# Designing a nanobody against fluoroacetyl-CoA thioesterase

Target, fluoroacetyl-CoA thioesterase from the PVC group: MKSAPKIGLEHRRTFTVEQRHLIVFSDDQMPAVLSTPNLILEMEITAREALEPFLDDHERSVGVSLDIAHSAPSLLGFAVTCRARVLGVEGDVVNFQIEASDEIELLSRGHHRRRVVDTARLRRRIEKKQAKRGG

Starting nanobody, numbered sequentially rather than by an antibody scheme: QVQLQESGGGLVQAGGSLRLSCAASRSLSSFAKTNWYRQPPGMQRELVATIYRSGRTTYADSVKGRFTISRDRARNTVYLQMNSLKPEDTGVYYCNAEELDSSGTGYDTYWGQGTQVTVSS

Predicted structure:
Amino acid sequence: MKSAPKIGLEHRRTFTVEQRHLIVFSDDQMPAVLSTPNLILEMEITAREALEPFLDDHERSVGVSLDIAHSAPSLLGFAVTCRARVLGVEGDVVNFQIEASDEIELLSRGHHRRRVVDTARLRRRIEKKQAKRGG
Amino acid sequence: QVQLQESGGGLVQAGGSLRLSCAASRSLSSFAKTNWYRQPPGMQRELVATIYRSGRTTYADSVKGRFTISRDRARNTVYLQMNSLKPEDTGVYYCNAEELDSSGTGYDTYWGQGTQVTVSS
């Protein structure tokens, strides 16, 4: 990283719940609500964006762990705001508190860890892994 | 104070191309990211494309493969190349930039005034 993010840095990202964000198993008894996987994706994107100012051109961040509770539903057309706050930096890993709320209430809160990686080094690791598959 | 000035909008027939420019009064290296938003008639402003300080780019699904965001650091200018334009691309296009604030725990946001893009069928 060019520099480390400060503890307490908070990034926000808002999205509108669209048809593609809804659960795939809704029916006449199960209402169409924002799915947990899509909410997690939006929260992860928020944390990924928070790190972009601190990365060199050859760096990206990747997810290491994620632990959330999805405690309330949200609906088609609602605005959902995701927040990612830096709790600490340990070497090349950044620890986040993540949360999401819609217009009415808190939807989810939890923790997410991201590792800053050198893309050339990651590419070499992937190439070695591919070679092992081939034999 | 940061000033952003969009240009390059206009009237174009469907299938045509336009290139929008966003000239910044400050070095592009000071921004965490620069965005293009658009506001279709009677609708809310929506994110179209982002370029991060690292050079990484992202796009809305509706414009992927047709639009390209790029920059010229020497001219402090960010571009949006819009190809294969459709009537639904009509709207006011806004440049937006985000920069870490002086405390380092939040972001300052800056908006341009907008440039009109009209795509006729």

All structures and binding effects described here are predicted by computation, not measured in a laboratory.

## Variant 1: R53E, G104S and T105I

In the binder's CDR2, Arg53 hydrogen-bonds to the backbone of target Pro53. In CDR3, Gly104 grazes target Lys6 and Leu9, while Thr105 forms a backbone hydrogen bond with target Glu10. The predicted effect on binding, judged against the starting design, is a large reduction. No reliable binding mode emerges, and the three mutations' contributions cannot be separated.

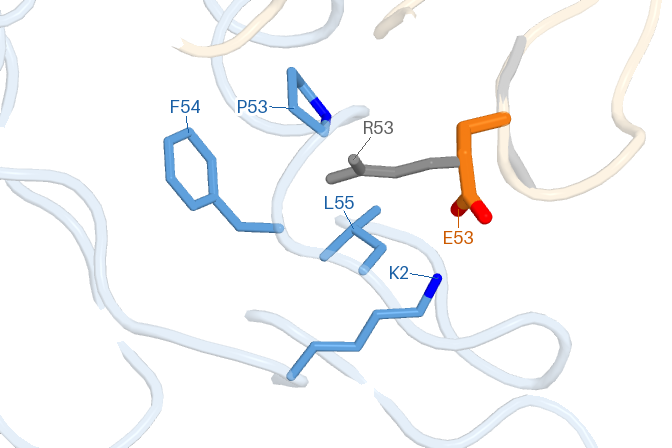
R53E overlaid on the earlier pose near target Lys2 and Pro53, with the old side chain gray, the new one orange and target residues blue. The close-ups each come from a single predicted structure, whose polar contacts are dashed; the discussion ignores those that don't recur across predictions.

## Variant 2: G106V

Gly106 in CDR3 lightly brushes target Leu9 and Glu10. Owing to G106V, the modelled complex weakens sharply and has no dependable pose. The loop may need glycine's small size or backbone freedom beside this target strand.

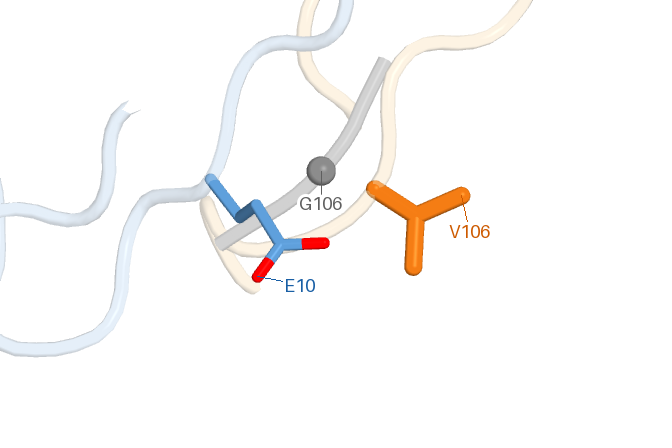
G106V overlaid on the earlier pose beside target Glu10.

## Variant 3: Y107Q

Tyr107 in CDR3 rests against target Leu9 and His11 and hydrogen-bonds to the backbone of target Ala50. Here Y107Q greatly lowers predicted binding. The placement becomes uncertain, probably because a flexible, polar glutamine cannot replace the ring's broad packing surface.

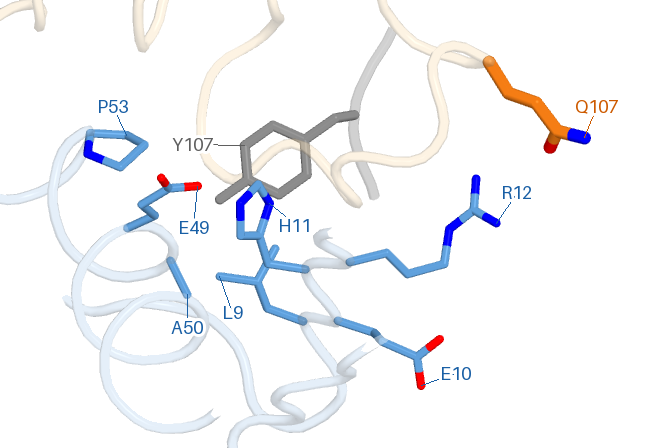
Y107Q overlaid on the earlier pose among target Leu9, His11 and Ala50.

## Variant 4: Y107F

This mutation removes only the hydroxyl of Tyr107, its link to target Ala50. The predicted effect on binding is an improvement, and Y107F is carried forward. Phe107 contacts target Leu9, Glu10, His11, Ala50 and Pro53. Binder Arg53 also gains a hydrogen bond to the backbone of target Glu52, while Thr105 loses contact with target Gly8. The ring appears to settle better between strand and helix without a polar tip.

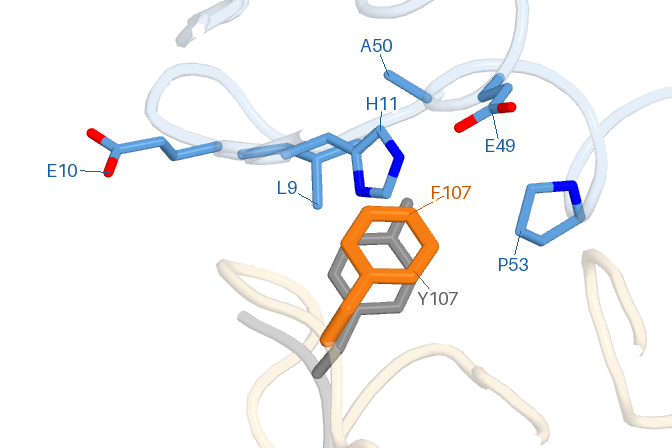
Y107F among target Leu9, His11, Ala50 and Pro53.

## Variant 5: T58K, E98V and G104F

Thr58 in CDR2 has no lasting target contact. In CDR3, Glu98 just reaches target His11, and Gly104 skims target Lys6 and Leu9. Owing to these mutations, the modelled complex weakens severely, leaving no convincing pose. A ring replacing glycine could distort the loop, but it is not tested alone.

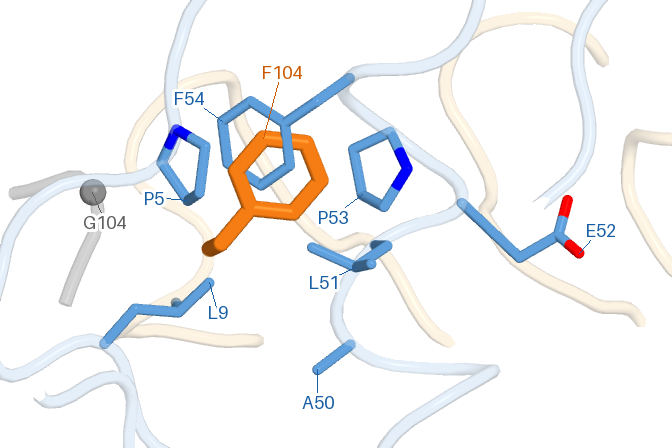
G104F overlaid on the earlier pose near target Leu9, Pro53 and Phe54.

## Variant 6: R53W, R56G and T105L

Binder Arg53 hydrogen-bonds to the target backbone at Glu52, Pro53 and Leu55. Arg56 in CDR2 lies near the like-charged target Arg48, and Thr105 holds target Glu10 through its backbone. Here the mutations raise predicted binding, and all three enter the best design so far.

Trp53 lies against target Glu52, while Gly56 makes no stable contact. Leu105 keeps the backbone bond and adds packing against target Lys6 and Gly8, and binder Ser54 gains a hydrogen bond to target Glu52. Reduced repulsion and added nonpolar contact are plausible causes, though no mutation is isolated.

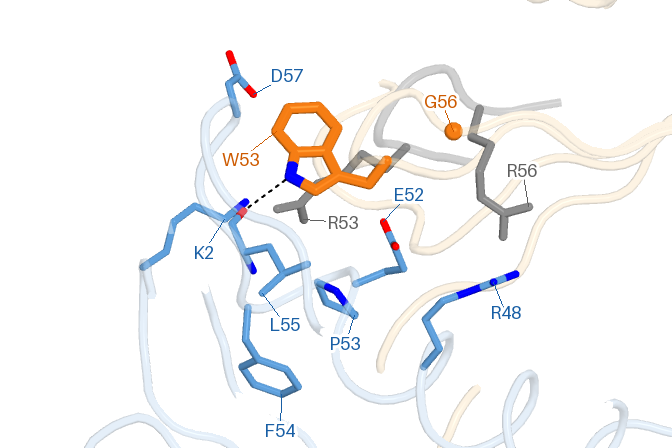
R53W and R56G near target Arg48, Glu52 and Leu55.

## Variant 7: S54H

Ser54 in CDR2 bonds through its backbone to target Glu52 and Arg60, and through its hydroxyl to Glu52. Judged against the best design so far, the effect of S54H is a large drop in predicted binding. No clear pose remains, suggesting that histidine is too big for this close network.

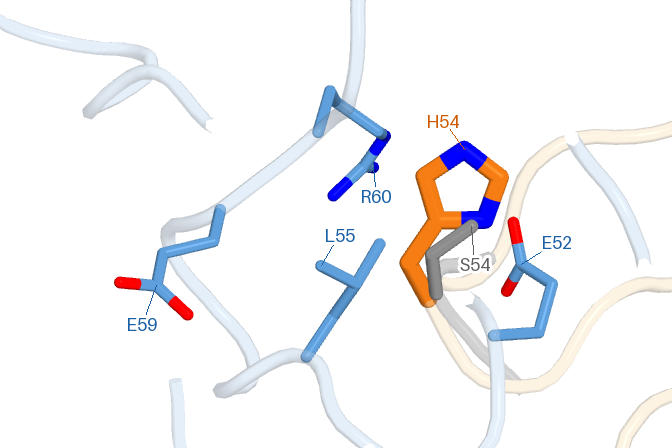
S54H overlaid on the earlier pose between target Glu52 and Arg60.

## Variant 8: L100F

Leu100 in CDR3 leans on target Phe54. Owing to L100F, the modelled complex is much weaker and cannot be placed reliably. Both residues are hydrophobic, so the likely difficulty is the shape of the larger, rigid ring.

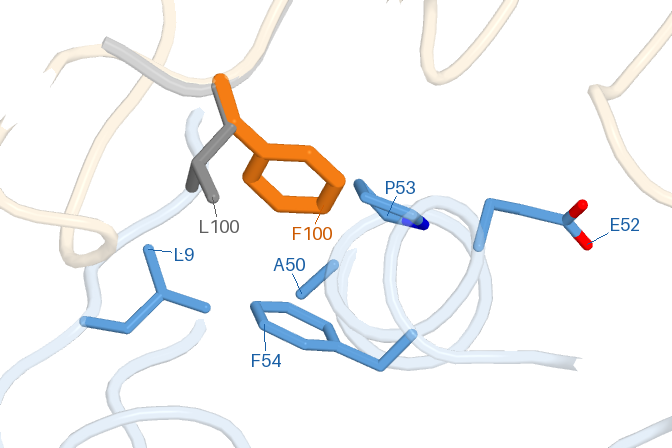
L100F overlaid on the earlier pose near target Leu9 and Phe54.

## Variant 9: Y52W, L100V and L105V

Tyr52 in CDR2 hydrogen-bonds to target Arg48 and Glu49 and lies against Glu52 of the same helix. Binder Leu100 touches target Phe54, and Leu105 covers target Lys6 and Gly8. Here the mutations steeply lower predicted binding, and the pose is unresolved. Tryptophan is bulkier and lacks the hydroxyl, while the valines have less reach; any of these could contribute.

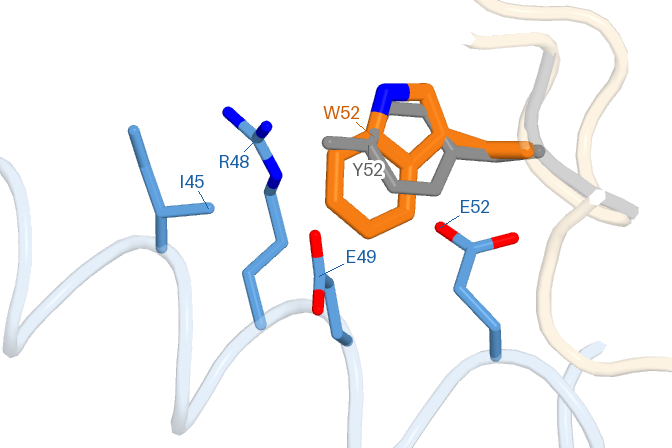
Y52W overlaid on the earlier pose beside target Arg48, Glu49 and Glu52.

## Variant 10: T58R

Binder Thr58 makes no persistent contact with the target. The predicted effect of T58R on binding is roughly neutral, and it is not kept. Arg58 reaches target Ile45 but also approaches target Arg13 and Arg48, so repulsion may cancel the added packing.

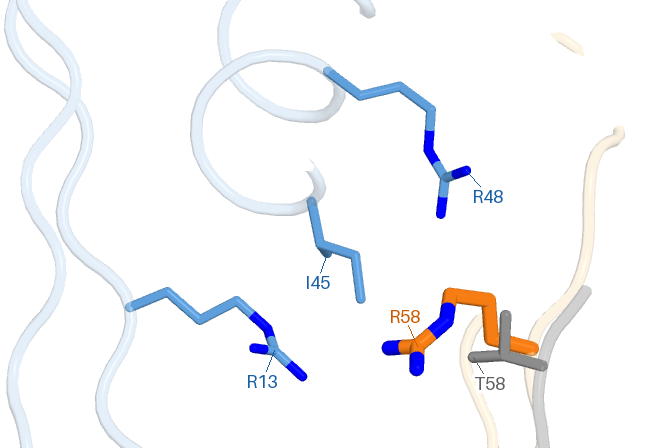
T58R near target Arg13, Ile45 and Arg48.

## Variant 11: S103Y

Ser103 in CDR3 hydrogen-bonds through its backbone to target Lys6. Owing to S103Y, the modelled complex weakens greatly and loses its defined pose. Tyrosine could in principle make the same backbone bond, so the contacts do not explain the result.

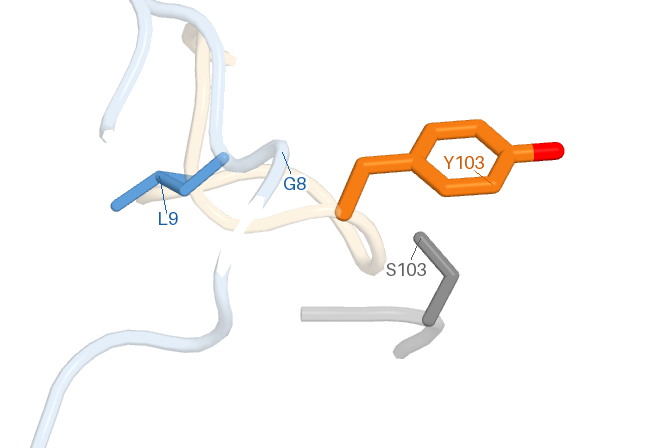
S103Y overlaid on the earlier pose near target Gly8 and Leu9.

## Variant 12: L100Y, L105Y and G106H

Binder Leu100 meets target Phe54, while Leu105 and Gly106 run along the target segment from Lys6 to Glu10. Here the three rings lower predicted binding drastically, with no trustworthy pose. This agrees with the earlier enlargements at binder positions 100 and 106, and reveals little about Tyr105 itself.

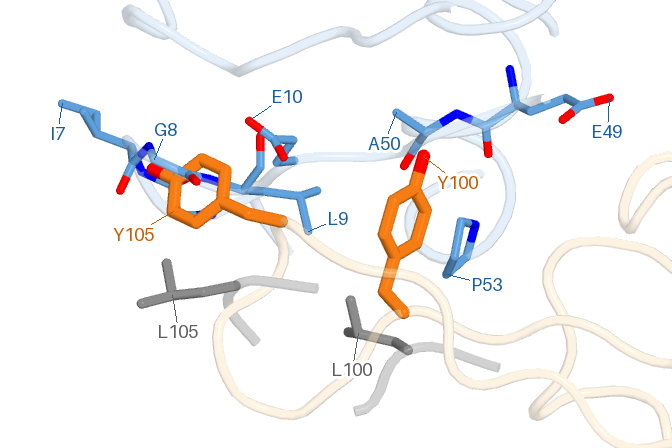
L100Y and L105Y overlaid on the earlier pose near target Lys6, Gly8, Leu9 and Pro53.

## Variant 13: S54N

Binder Ser54 bridges target Glu52 and Arg60. The predicted effect of S54N on binding is a large reduction, and the pose is again uncertain. Asparagine, like histidine, can form hydrogen bonds, so polarity alone seems insufficient where space is tight.

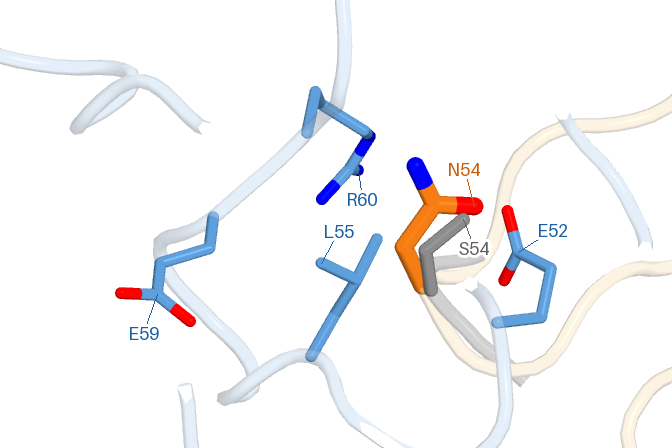
S54N overlaid on the earlier pose between target Glu52 and Arg60.

## Variant 14: W53R

Binder Trp53 contacts target Glu52 and hydrogen-bonds to the backbone of target Leu55; this mutation restores the original arginine. Owing to W53R, the modelled complex strengthens, and the variant becomes the best design so far.

Arg53 keeps the Leu55 bond and lies against target Pro53 and Lys2, despite the latter's like charge. Binder Leu100 also gains contact with target Leu9. The flexible side chain may fit the helix end better. The gain in variant 6 therefore probably came from R56G, T105L or both.

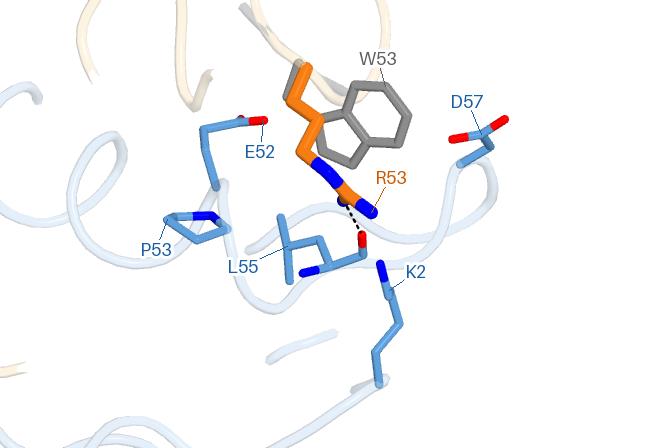
W53R near target Lys2, Pro53 and Leu55.

## Variant 15: S54A, L100V and L105V

Binder Ser54 offers its hydroxyl to target Glu52, Leu100 touches target Leu9 and Phe54, and Leu105 covers target Lys6 and Gly8. Here the mutations lower predicted binding.

Ala54 keeps its backbone bonds but loses the hydroxyl bond and the packing against target Arg60. Val100 exchanges target Leu9 for Pro53, and Val105 adds Leu9. The cost cannot be assigned to one mutation. Because a pose survives with both valines, Y52W becomes the likelier disruptor in variant 9, although the backgrounds differ.

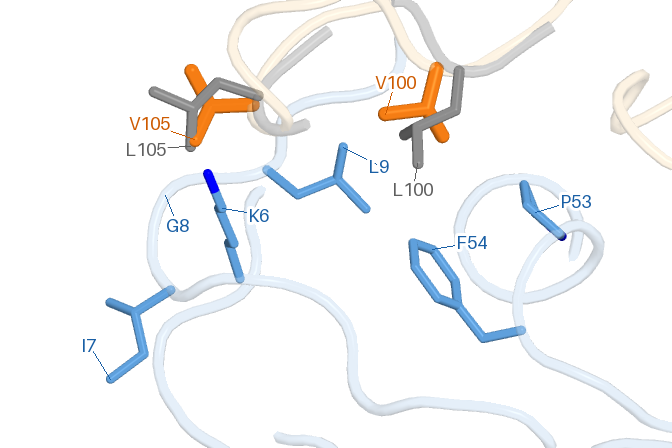
L105V and L100V near target Lys6, Gly8, Leu9 and Phe54.

## Variant 16: K33H, G55A and S103R

Lys33 in CDR1 forms a salt bridge with target Glu49. Gly55 in CDR2 grazes target Arg60, and Ser103 bonds to target Lys6. The predicted effect on binding is a reduction. His33 makes only faint contact with target His11 and Glu49, Ala55 has no consistent partner, and Arg103 keeps the backbone bond. The lost salt bridge is a likely but unproven cause.

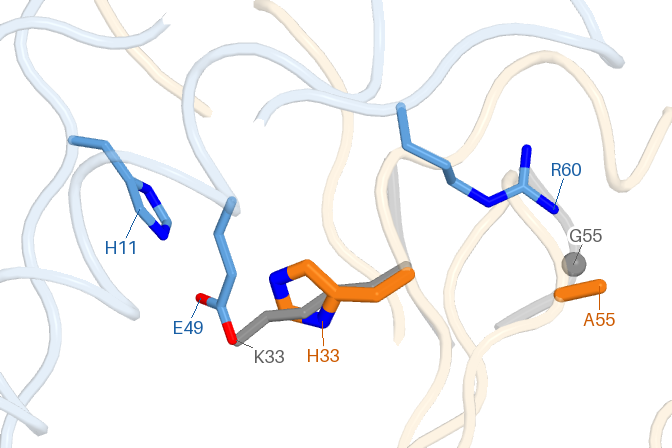
K33H and G55A near target His11, Glu49 and Arg60.

## Variant 17: G104D

Binder Gly104 has only glancing contact with target Lys6 and Leu9. Owing to G104D, the modelled complex weakens sharply, with no credible pose. The variants containing Ser104 and Phe104 fared similarly, but this one isolates the position. The loop may need a conformation that glycine adopts most easily.

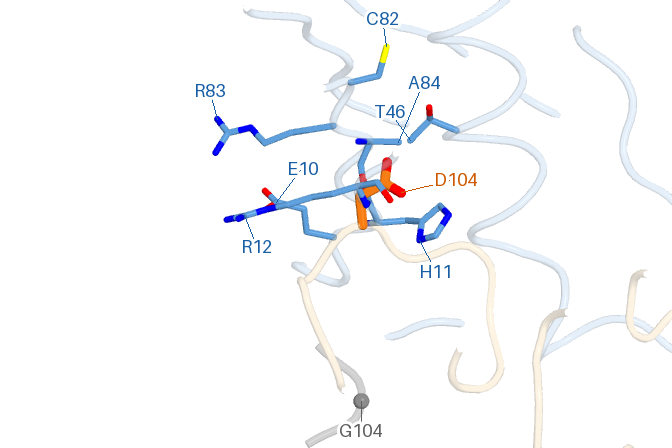
G104D overlaid on the earlier pose near target Glu10, His11 and Arg12.

## Variant 18: K33Y, Y52L and L105T

Binder Lys33 and Tyr52 both engage target Glu49, while Leu105 covers target Lys6 and Gly8. Here the mutations greatly lower predicted binding.

Tyr33 hydrogen-bonds to target His11 but forms no salt bridge, Leu52 touches only target Glu52, and Thr105 retains just its backbone bond. Framework Arg73 also loses its salt bridge with target Asp57. Removing both polar links to Glu49 probably contributes, though the mutations act together.

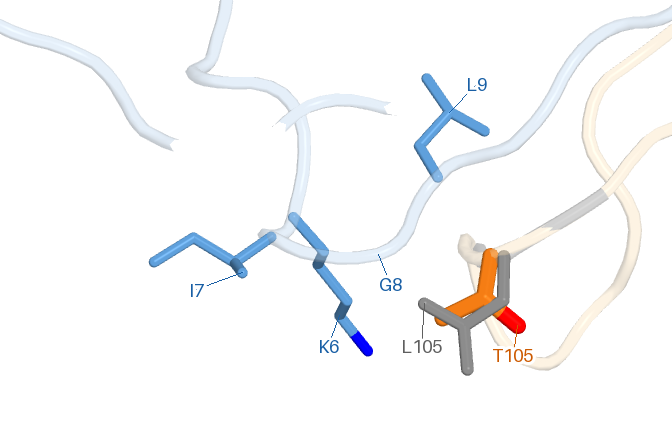
L105T beside target Lys6, Gly8 and Leu9.

## The resulting design

Variant 14 is the best overall. It carries R56G, T105L and Y107F, and is predicted to bind far better than the starting nanobody, with a confidently modelled interface.

Final sequence: QVQLQESGGGLVQAGGSLRLSCAASRSLSSFAKTNWYRQPPGMQRELVATIYRSGGTTYADSVKGRFTISRDRARNTVYLQMNSLKPEDTGVYYCNAEELDSSGLGFDTYWGQGTQVTVSS

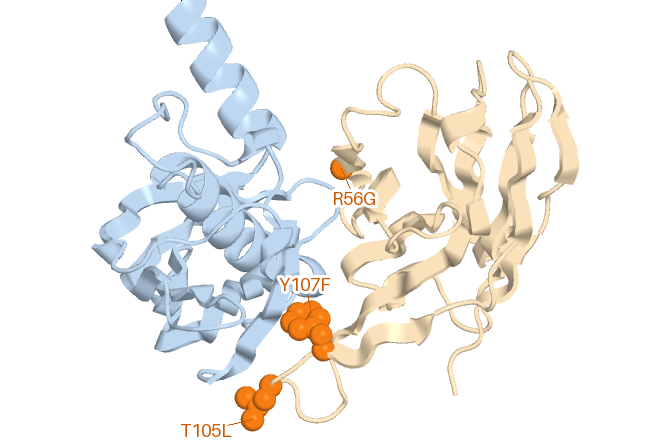
The final complex, with the target pale blue, the binder pale orange and side chains that differ from the start shown as orange spheres.

## What the target wants from a binder

Along the target helix, the predictions favor polar partners. Binder Lys33 and Tyr52 hold target Glu49, a small Ser54 bridges target Glu52 and Arg60, and Arg53 suits the helix end better than tryptophan. Binder Ala32 rests on target Pro53, and Arg73 pairs with target Asp57.

Along the target segment from Lys6 to His11, they favor backbone hydrogen bonds from binder positions 103 and 105, with glycines at 104 and 106. Nonpolar side chains complete the fit: Phe107 between strand and helix, Leu100 against target Leu9 and Phe54, and probably Leu105 over target Lys6 and Gly8.

The predictions argue against enlarging binder positions 54, 100, 104 or 106, placing tyrosine at 103, removing the ring at 107, or giving up the bonds to target Glu49. Positive charge near target Arg48 shows no clear benefit.